Mutating a minibinder against a DUF2750 protein

The starting design is a 68-residue minibinder that lays one strand and one helix against a DUF2750 domain-containing protein from Alteromonadaceae. Every structure and outcome here is computed, and none rests on a binding measurement.

Target sequence: MTQTFSDLIAMDAEQRAEYTFTALLSQGQLWGLTQKAVWAMLSAEGDACTPLFPDQQTAQHWSDVHFPGAKARAISLDELQNTLFSQWQPDEVMLMLFPVVREEDAIVVKIDEMQQAIAEEQAR

Starting binder sequence: SPKMLIILPNYSEKAAEKALERALEKLERRGEPPPEIEDYFDDEGRRRILLRNVEGEEILLIVLPPRQ

In the binder's first strand, Leu5 and Ile7 form backbone hydrogen bonds with target Met41, while side chains from Met4 to Ile7 rest on the surrounding surface. From the binder's first helix, Arg22, Lys26, Arg29 and Arg30 make salt bridges to an acidic patch formed by target Asp47, Asp91 and Glu92. Each candidate mutates the best design so far and is compared with it.

What does Ala19Ser/Arg22Tyr do in the binder's helix, where Ala19 grazes target Ser43 and Gly46, and Arg22 lies against Gly46 and pairs with target Asp47? Predicted binding is reduced, and the candidate has no reliable placement on the target. Losing the charge pair is a plausible cause, but the two mutations cannot be separated.

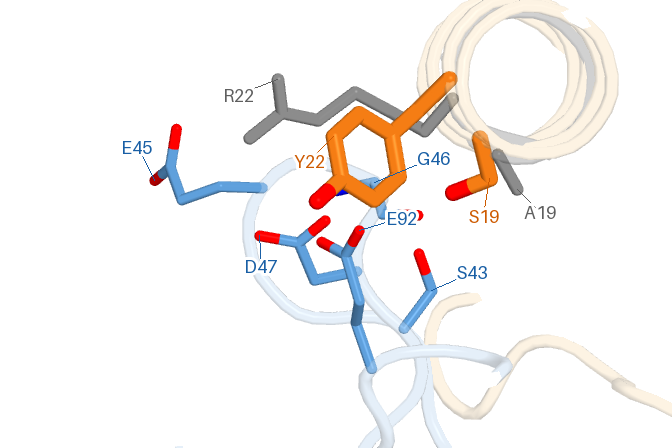
Ala19Ser/Arg22Tyr is overlaid on the earlier pose, with old side chains gray, new ones orange and target residues, including Ser43, Gly46 and Asp47, blue. The close-ups each come from a single predicted structure, whose polar contacts are dashed; the text follows the consensus of the predictions, so the two can differ.

How does Ala23Tyr fare, at a helix position with no lasting target contact? Predicted binding is improved, and the mutation is carried forward. Tyr23 leans on target Asp91 and binder Met4 gains contact with target Ala48, although binder Lys3 loses its salt bridge to Asp91. The ring probably spans a gap that alanine leaves open.

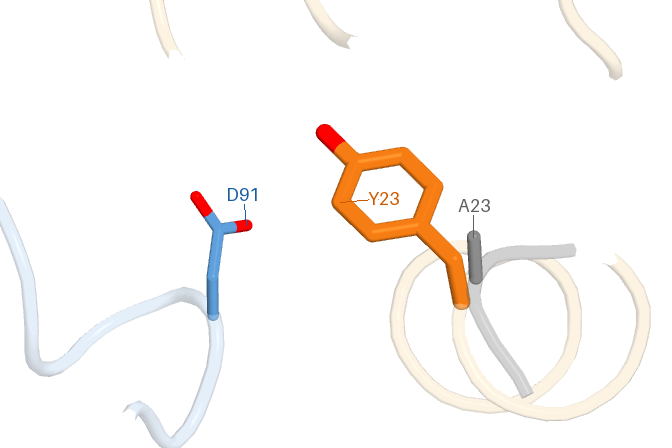
Ala23Tyr is shown with target Asp91.

What follows from Ile6Val/Ile7Lys in the strand, where Ile6 touches target Ala48, and Ile7 bonds to the backbone of target Met41 and rests on target Phe67? Predicted binding is greatly reduced, with no dependable model of the complex. Shortening one nonpolar side chain and charging the next could each weaken the strand's packing.

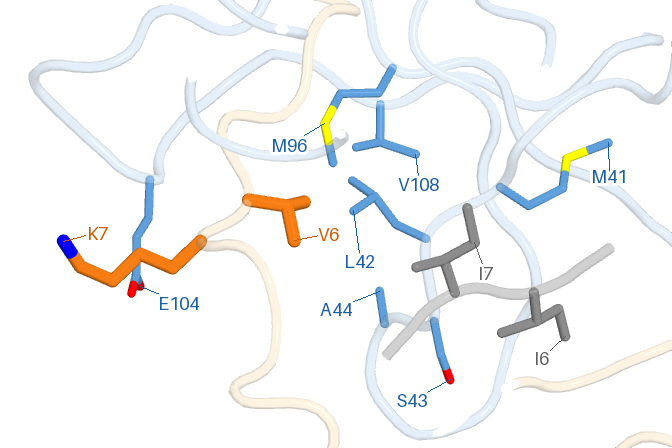
Ile6Val/Ile7Lys is overlaid on the earlier pose near target Met41, Leu42 and Ser43.

What about Ile6Leu/Arg30Phe, which alters the strand's contact with target Ala48 and replaces a helix arginine that hydrogen bonds to the backbone of target Pro90 and pairs with target Asp91? This candidate's predicted binding is sharply reduced, and its position is uncertain. Phenylalanine can make neither polar interaction, and leucine branches differently from isoleucine, so either mutation may be responsible.

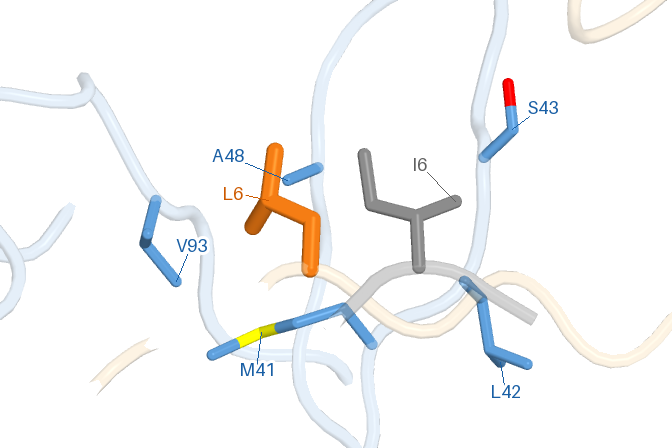
Ile6Leu appears among target Met41, Ser43, Ala48 and Val93.

How does Tyr23Val affect the design, given that the tyrosine lies against target Asp91? Predicted binding is reduced. No clear bound arrangement emerges, but valine, like the original alanine, is probably too short to reach the target.

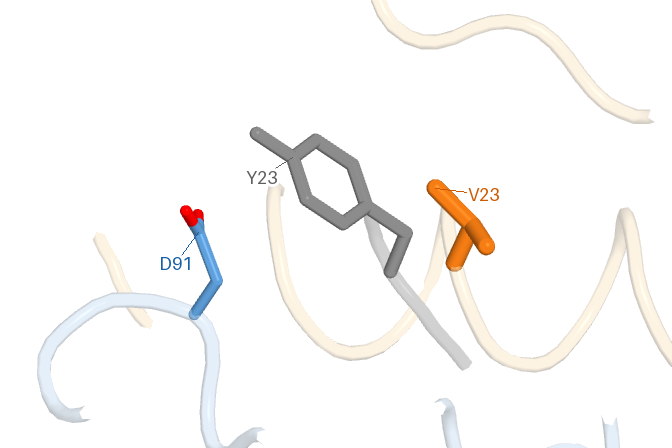
Tyr23Val is drawn beside target Asp91.

What happens with Ile7Trp, at the strand residue that meets target Met41 and Phe67? Predicted binding is strongly reduced, and the binder cannot be placed with confidence. Tryptophan is also hydrophobic, so the likelier difficulty is fitting its broad, rigid ring.

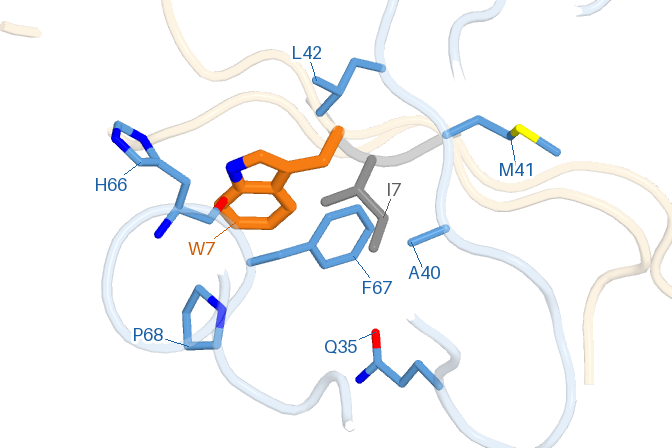
Ile7Trp is shown with target Gln35, Met41, His66 and Phe67.

What is the effect of Ala19Gly, where the helix only brushes target Ser43 and Gly46? Predicted binding is greatly reduced, leaving no trustworthy pose. Such faint contacts do not explain the result. Glycine's flexibility may destabilize the helix that presents the charged side chains.

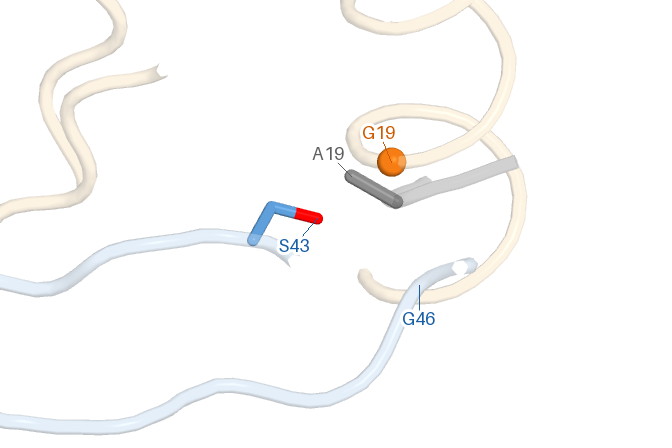
Ala19Gly is seen next to target Ser43 and Gly46.

What does Arg29Val do, replacing a helix residue that forms a salt bridge with target Glu92? Predicted binding is essentially unchanged, and the best design so far keeps arginine. Val29 makes no persistent target contact, while binder Lys26 gains packing against target Asp91. This bridge seems dispensable, perhaps because water solvates the separated charges about as well.

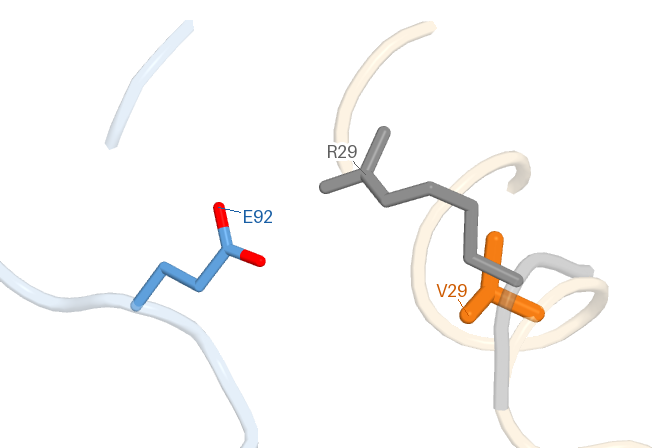
Arg29Val is shown with target Glu92.

How does Ile6Thr fare, at the strand position resting on target Ala48? The candidate has much reduced predicted binding and no settled placement. Threonine keeps the branching that suits a strand but is smaller and polar, which suggests that this site depends on nonpolar bulk.

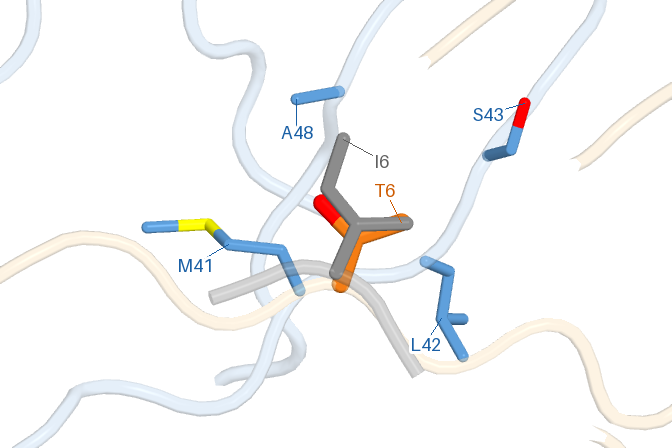
Ile6Thr appears with target Met41, Leu42, Ser43 and Ala48.

What comes of Met4Arg/Leu5Lys, when loop residue Met4 touches target Met41, Ala48 and Asp91, and strand residue Leu5 touches target Gln35 and Val38 besides bonding to Met41? Predicted binding is severely reduced, and no convincing complex forms in the model. Placing charges against largely nonpolar surface is probably costly, though each mutation's share is unknown.

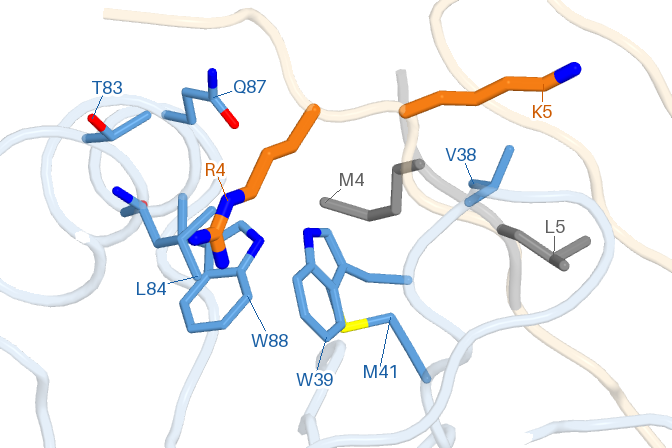
Met4Arg/Leu5Lys is overlaid on the earlier pose near target Val38, Trp39 and Met41.

And Met4Trp alone, at that same contact with target Met41, Ala48 and Asp91? Predicted binding is greatly reduced. With no reliable pose the cause is uncertain, but the double ring may be too large for the space that methionine occupies.

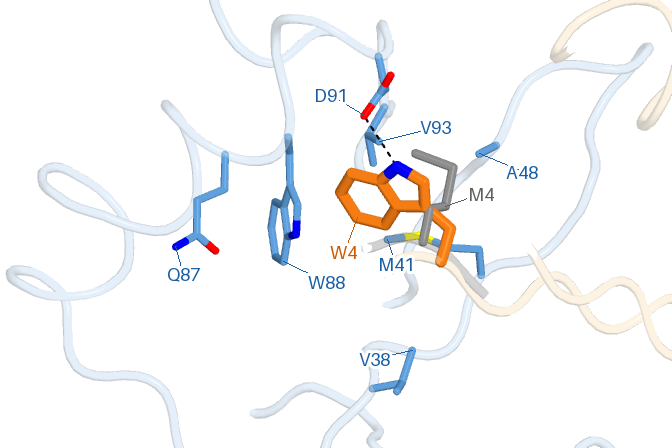
Met4Trp is drawn among target Met41, Ala48, Trp88 and Asp91.

What does Leu5Ile change, where leucine lies on target Gln35 and Val38 and bonds to the backbone of target Met41? Predicted binding is greatly improved, making this the best design so far. Ile5 keeps the Val38 and Met41 contacts, lets go of Gln35 and adds a backbone hydrogen bond with target Trp39. Binder Pro2, Ile6 and Lys26 gain packing against target Val38, Ser43 and Asp91, respectively. Isoleucine branches close to the backbone and favors an extended chain, which probably helps lengthen the strand pairing.

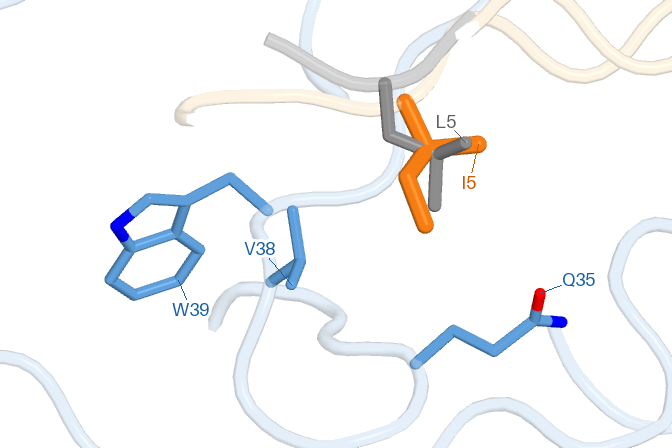
Leu5Ile is shown with target Gln35, Val38 and Trp39.

How does the design respond to Lys3Tyr, at a loop residue that now just skims target Val38 and Trp39? Predicted binding is sharply reduced, and the binder's placement becomes unclear. Those light contacts offer little explanation. Lys3 pairs with target Asp91 in the starting design, so its charge may still matter.

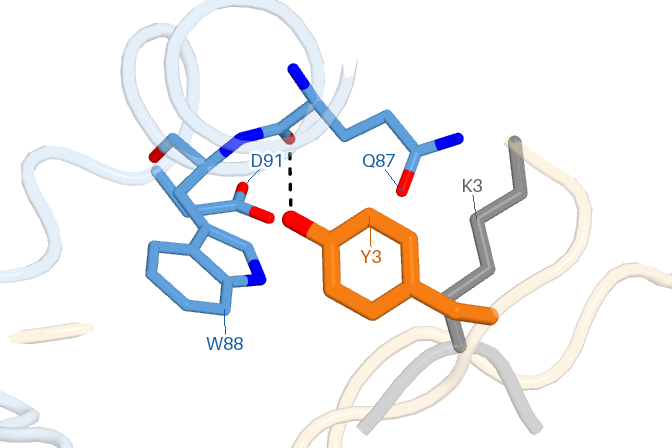
Lys3Tyr appears near target Gln87, Trp88 and Asp91.

What about Met4Ala/Arg22His, with Met4 now nestled against target Met41, Ala48, Asp91 and Val93, and Arg22 engaging target Gly46 and Asp47? The pair leaves predicted binding greatly reduced, without a credible pose. Alanine would leave a hollow, and the shorter, mostly neutral histidine would probably lose the salt bridge. Either could account for the drop.

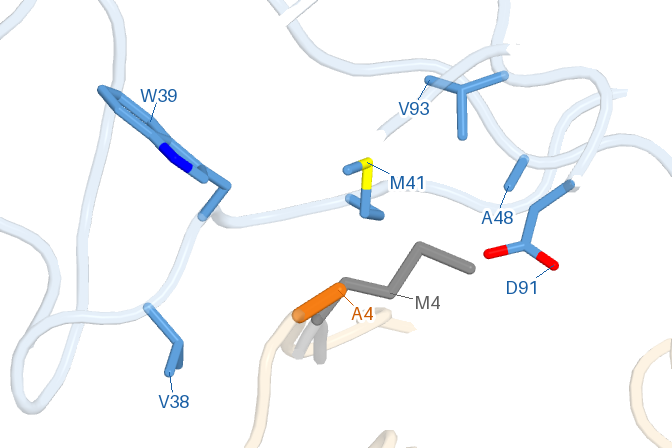
Met4Ala is drawn with target Met41, Ala48, Asp91 and Val93.

What results from Met4Tyr/Leu61Val, which changes that same loop residue along with a fourth-strand leucine that has no stable target contact? Predicted binding is improved, and both mutations are kept. Tyr4 retains methionine's partners, adds packing against target Trp39 and hydrogen bonds to target Asp91, while Val61 stays out of the interface. A single ring with a hydroxyl plausibly suits a nonpolar site with an acidic rim, although Val61 may contribute through the binder's fold.

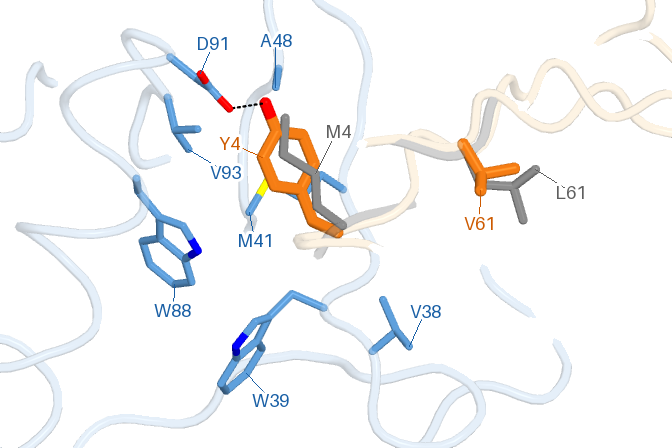
Met4Tyr/Leu61Val is shown with target Trp39, Met41, Ala48, Asp91 and Val93.

How does Ile7Trp behave in this updated design, where Ile7 still meets target Met41 and Phe67? Predicted binding is reduced. Trp7 preserves both contacts and also reaches target Gln35, so the contacts alone do not explain the loss. Isoleucine's compact shape and strand preference may count for more than added surface.

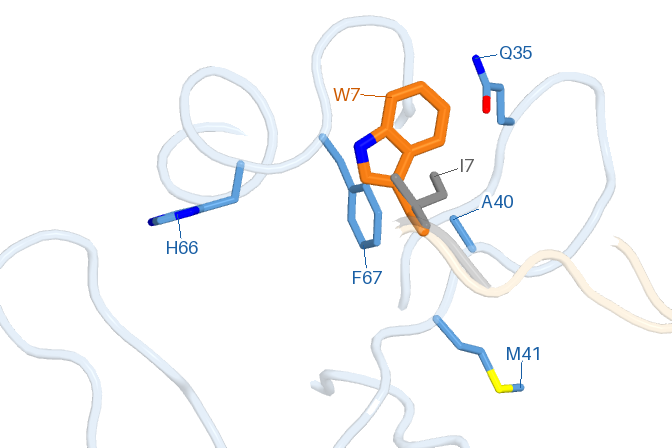
Ile7Trp is seen among target Gln35, Ala40, Met41 and Phe67.

What does Leu8Gln do in the loop after the strand, where leucine lightly touches target Ser43? This candidate shows reduced predicted binding. Gln8 forms a hydrogen bond with Ser43, but binder Pro2 loses contact with target Val38. The new bond may not repay the cost of drawing a polar group out of water.

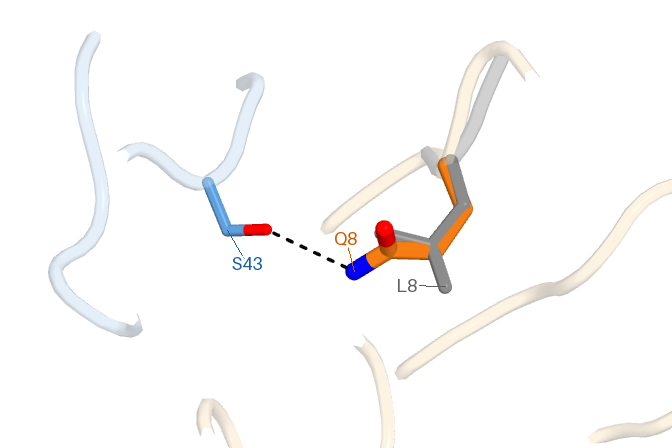
Leu8Gln is drawn beside target Ser43.

What happens with Ile7Arg/Ala19Pro, at the strand's contact with target Met41 and Phe67 and the helix's faint contact with target Ser43 and Gly46? Predicted binding is greatly reduced. Arg7 keeps the old contacts and adds hydrogen bonds to target Gln35 and the backbone of target Pro68, and Pro19 presses on Gly46. However, binder Tyr4 and Ile6 both lose target Ala48. Proline may distort the helix, or arginine may shift the strand.

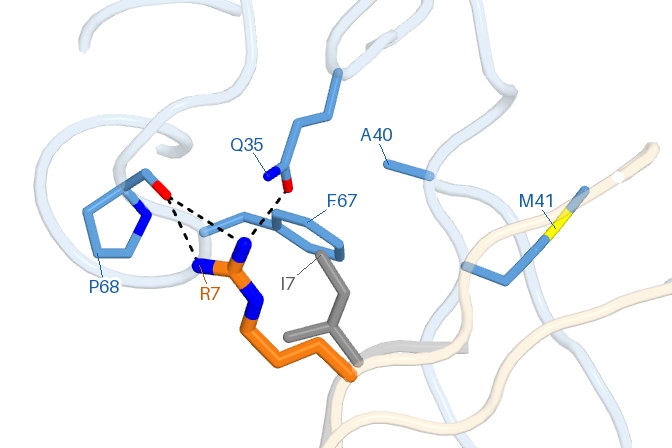
Ile7Arg appears with target Gln35, Met41, Phe67 and Pro68.

How does Arg30His fare, where arginine rests on target Pro90, bonds to its backbone and pairs with target Asp91? Predicted binding is strongly reduced. His30 trades those interactions for a hydrogen bond to target Glu92. Binder Tyr4 loses target Trp39 and Ala48, and binder Pro2 loses target Val38, while binder Tyr4, Pro9 and Arg22 newly reach target Trp88, His66 and Glu45, respectively. This spread of changes suggests that arginine's length and charge help hold the whole binder in position.

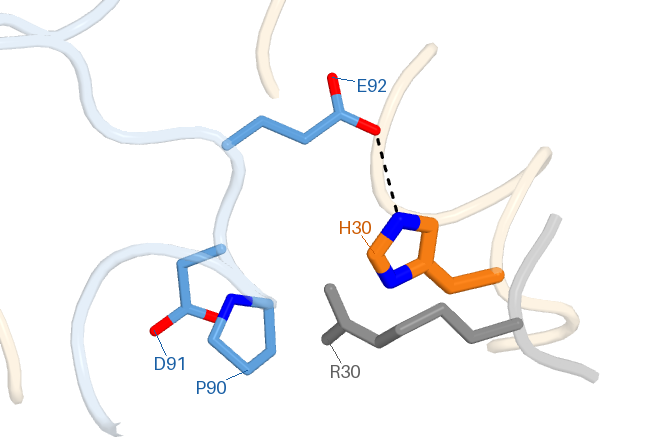
Arg30His is shown with target Pro90, Asp91 and Glu92.

The best design overall carries Met4Tyr/Leu5Ile/Ala23Tyr/Leu61Val. Its predicted binding is greatly improved over the start, and its interface is modelled with confidence.

Final binder sequence: SPKYIIILPNYSEKAAEKALERYLEKLERRGEPPPEIEDYFDDEGRRRILLRNVEGEEILVIVLPPRQ

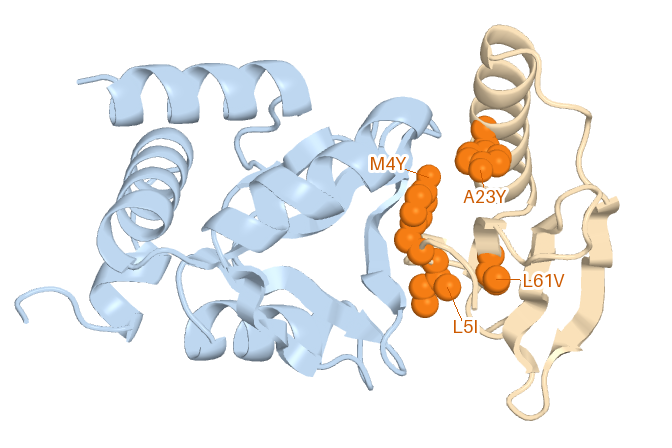
The whole final complex shows the target in pale blue and the binder in pale orange, with side chains that differ from the start as orange spheres.

The predictions favor a binder whose strand pairs with the backbone of target Trp39 and Met41, with isoleucine at binder positions 5, 6 and 7. In the final model, Ile5 lies against target Gln35 and Ala40, Ile6 against target Ser43 and Ala48, and Ile7 against target Phe67. Binder position 4 suits methionine or tyrosine, which fill the space by target Met41, Ala48 and Val93, with tyrosine also bonding to target Asp91.

Along the binder's helix, the predictions favor alanine at 19, a tyrosine at 23 that reaches target Asp91, and long positive side chains facing the acidic patch. The evidence is clearest for binder Arg30. Its neighbors Arg22 and Lys26 make salt bridges but are never tested alone, and Arg29 can give way to valine. Binder Lys3, which again pairs with target Asp91 in the final model, also appears worth keeping.

The predictions argue against tryptophan at binder positions 4 and 7, threonine at 6, glutamine at 8 and glycine at 19. Positive charges at 4, 5 and 7 and proline at 19 also look unfavorable, though they appear only in paired mutations. Extra side-chain hydrogen bonds do not improve predicted binding here when they come with a loss of packing around the strand.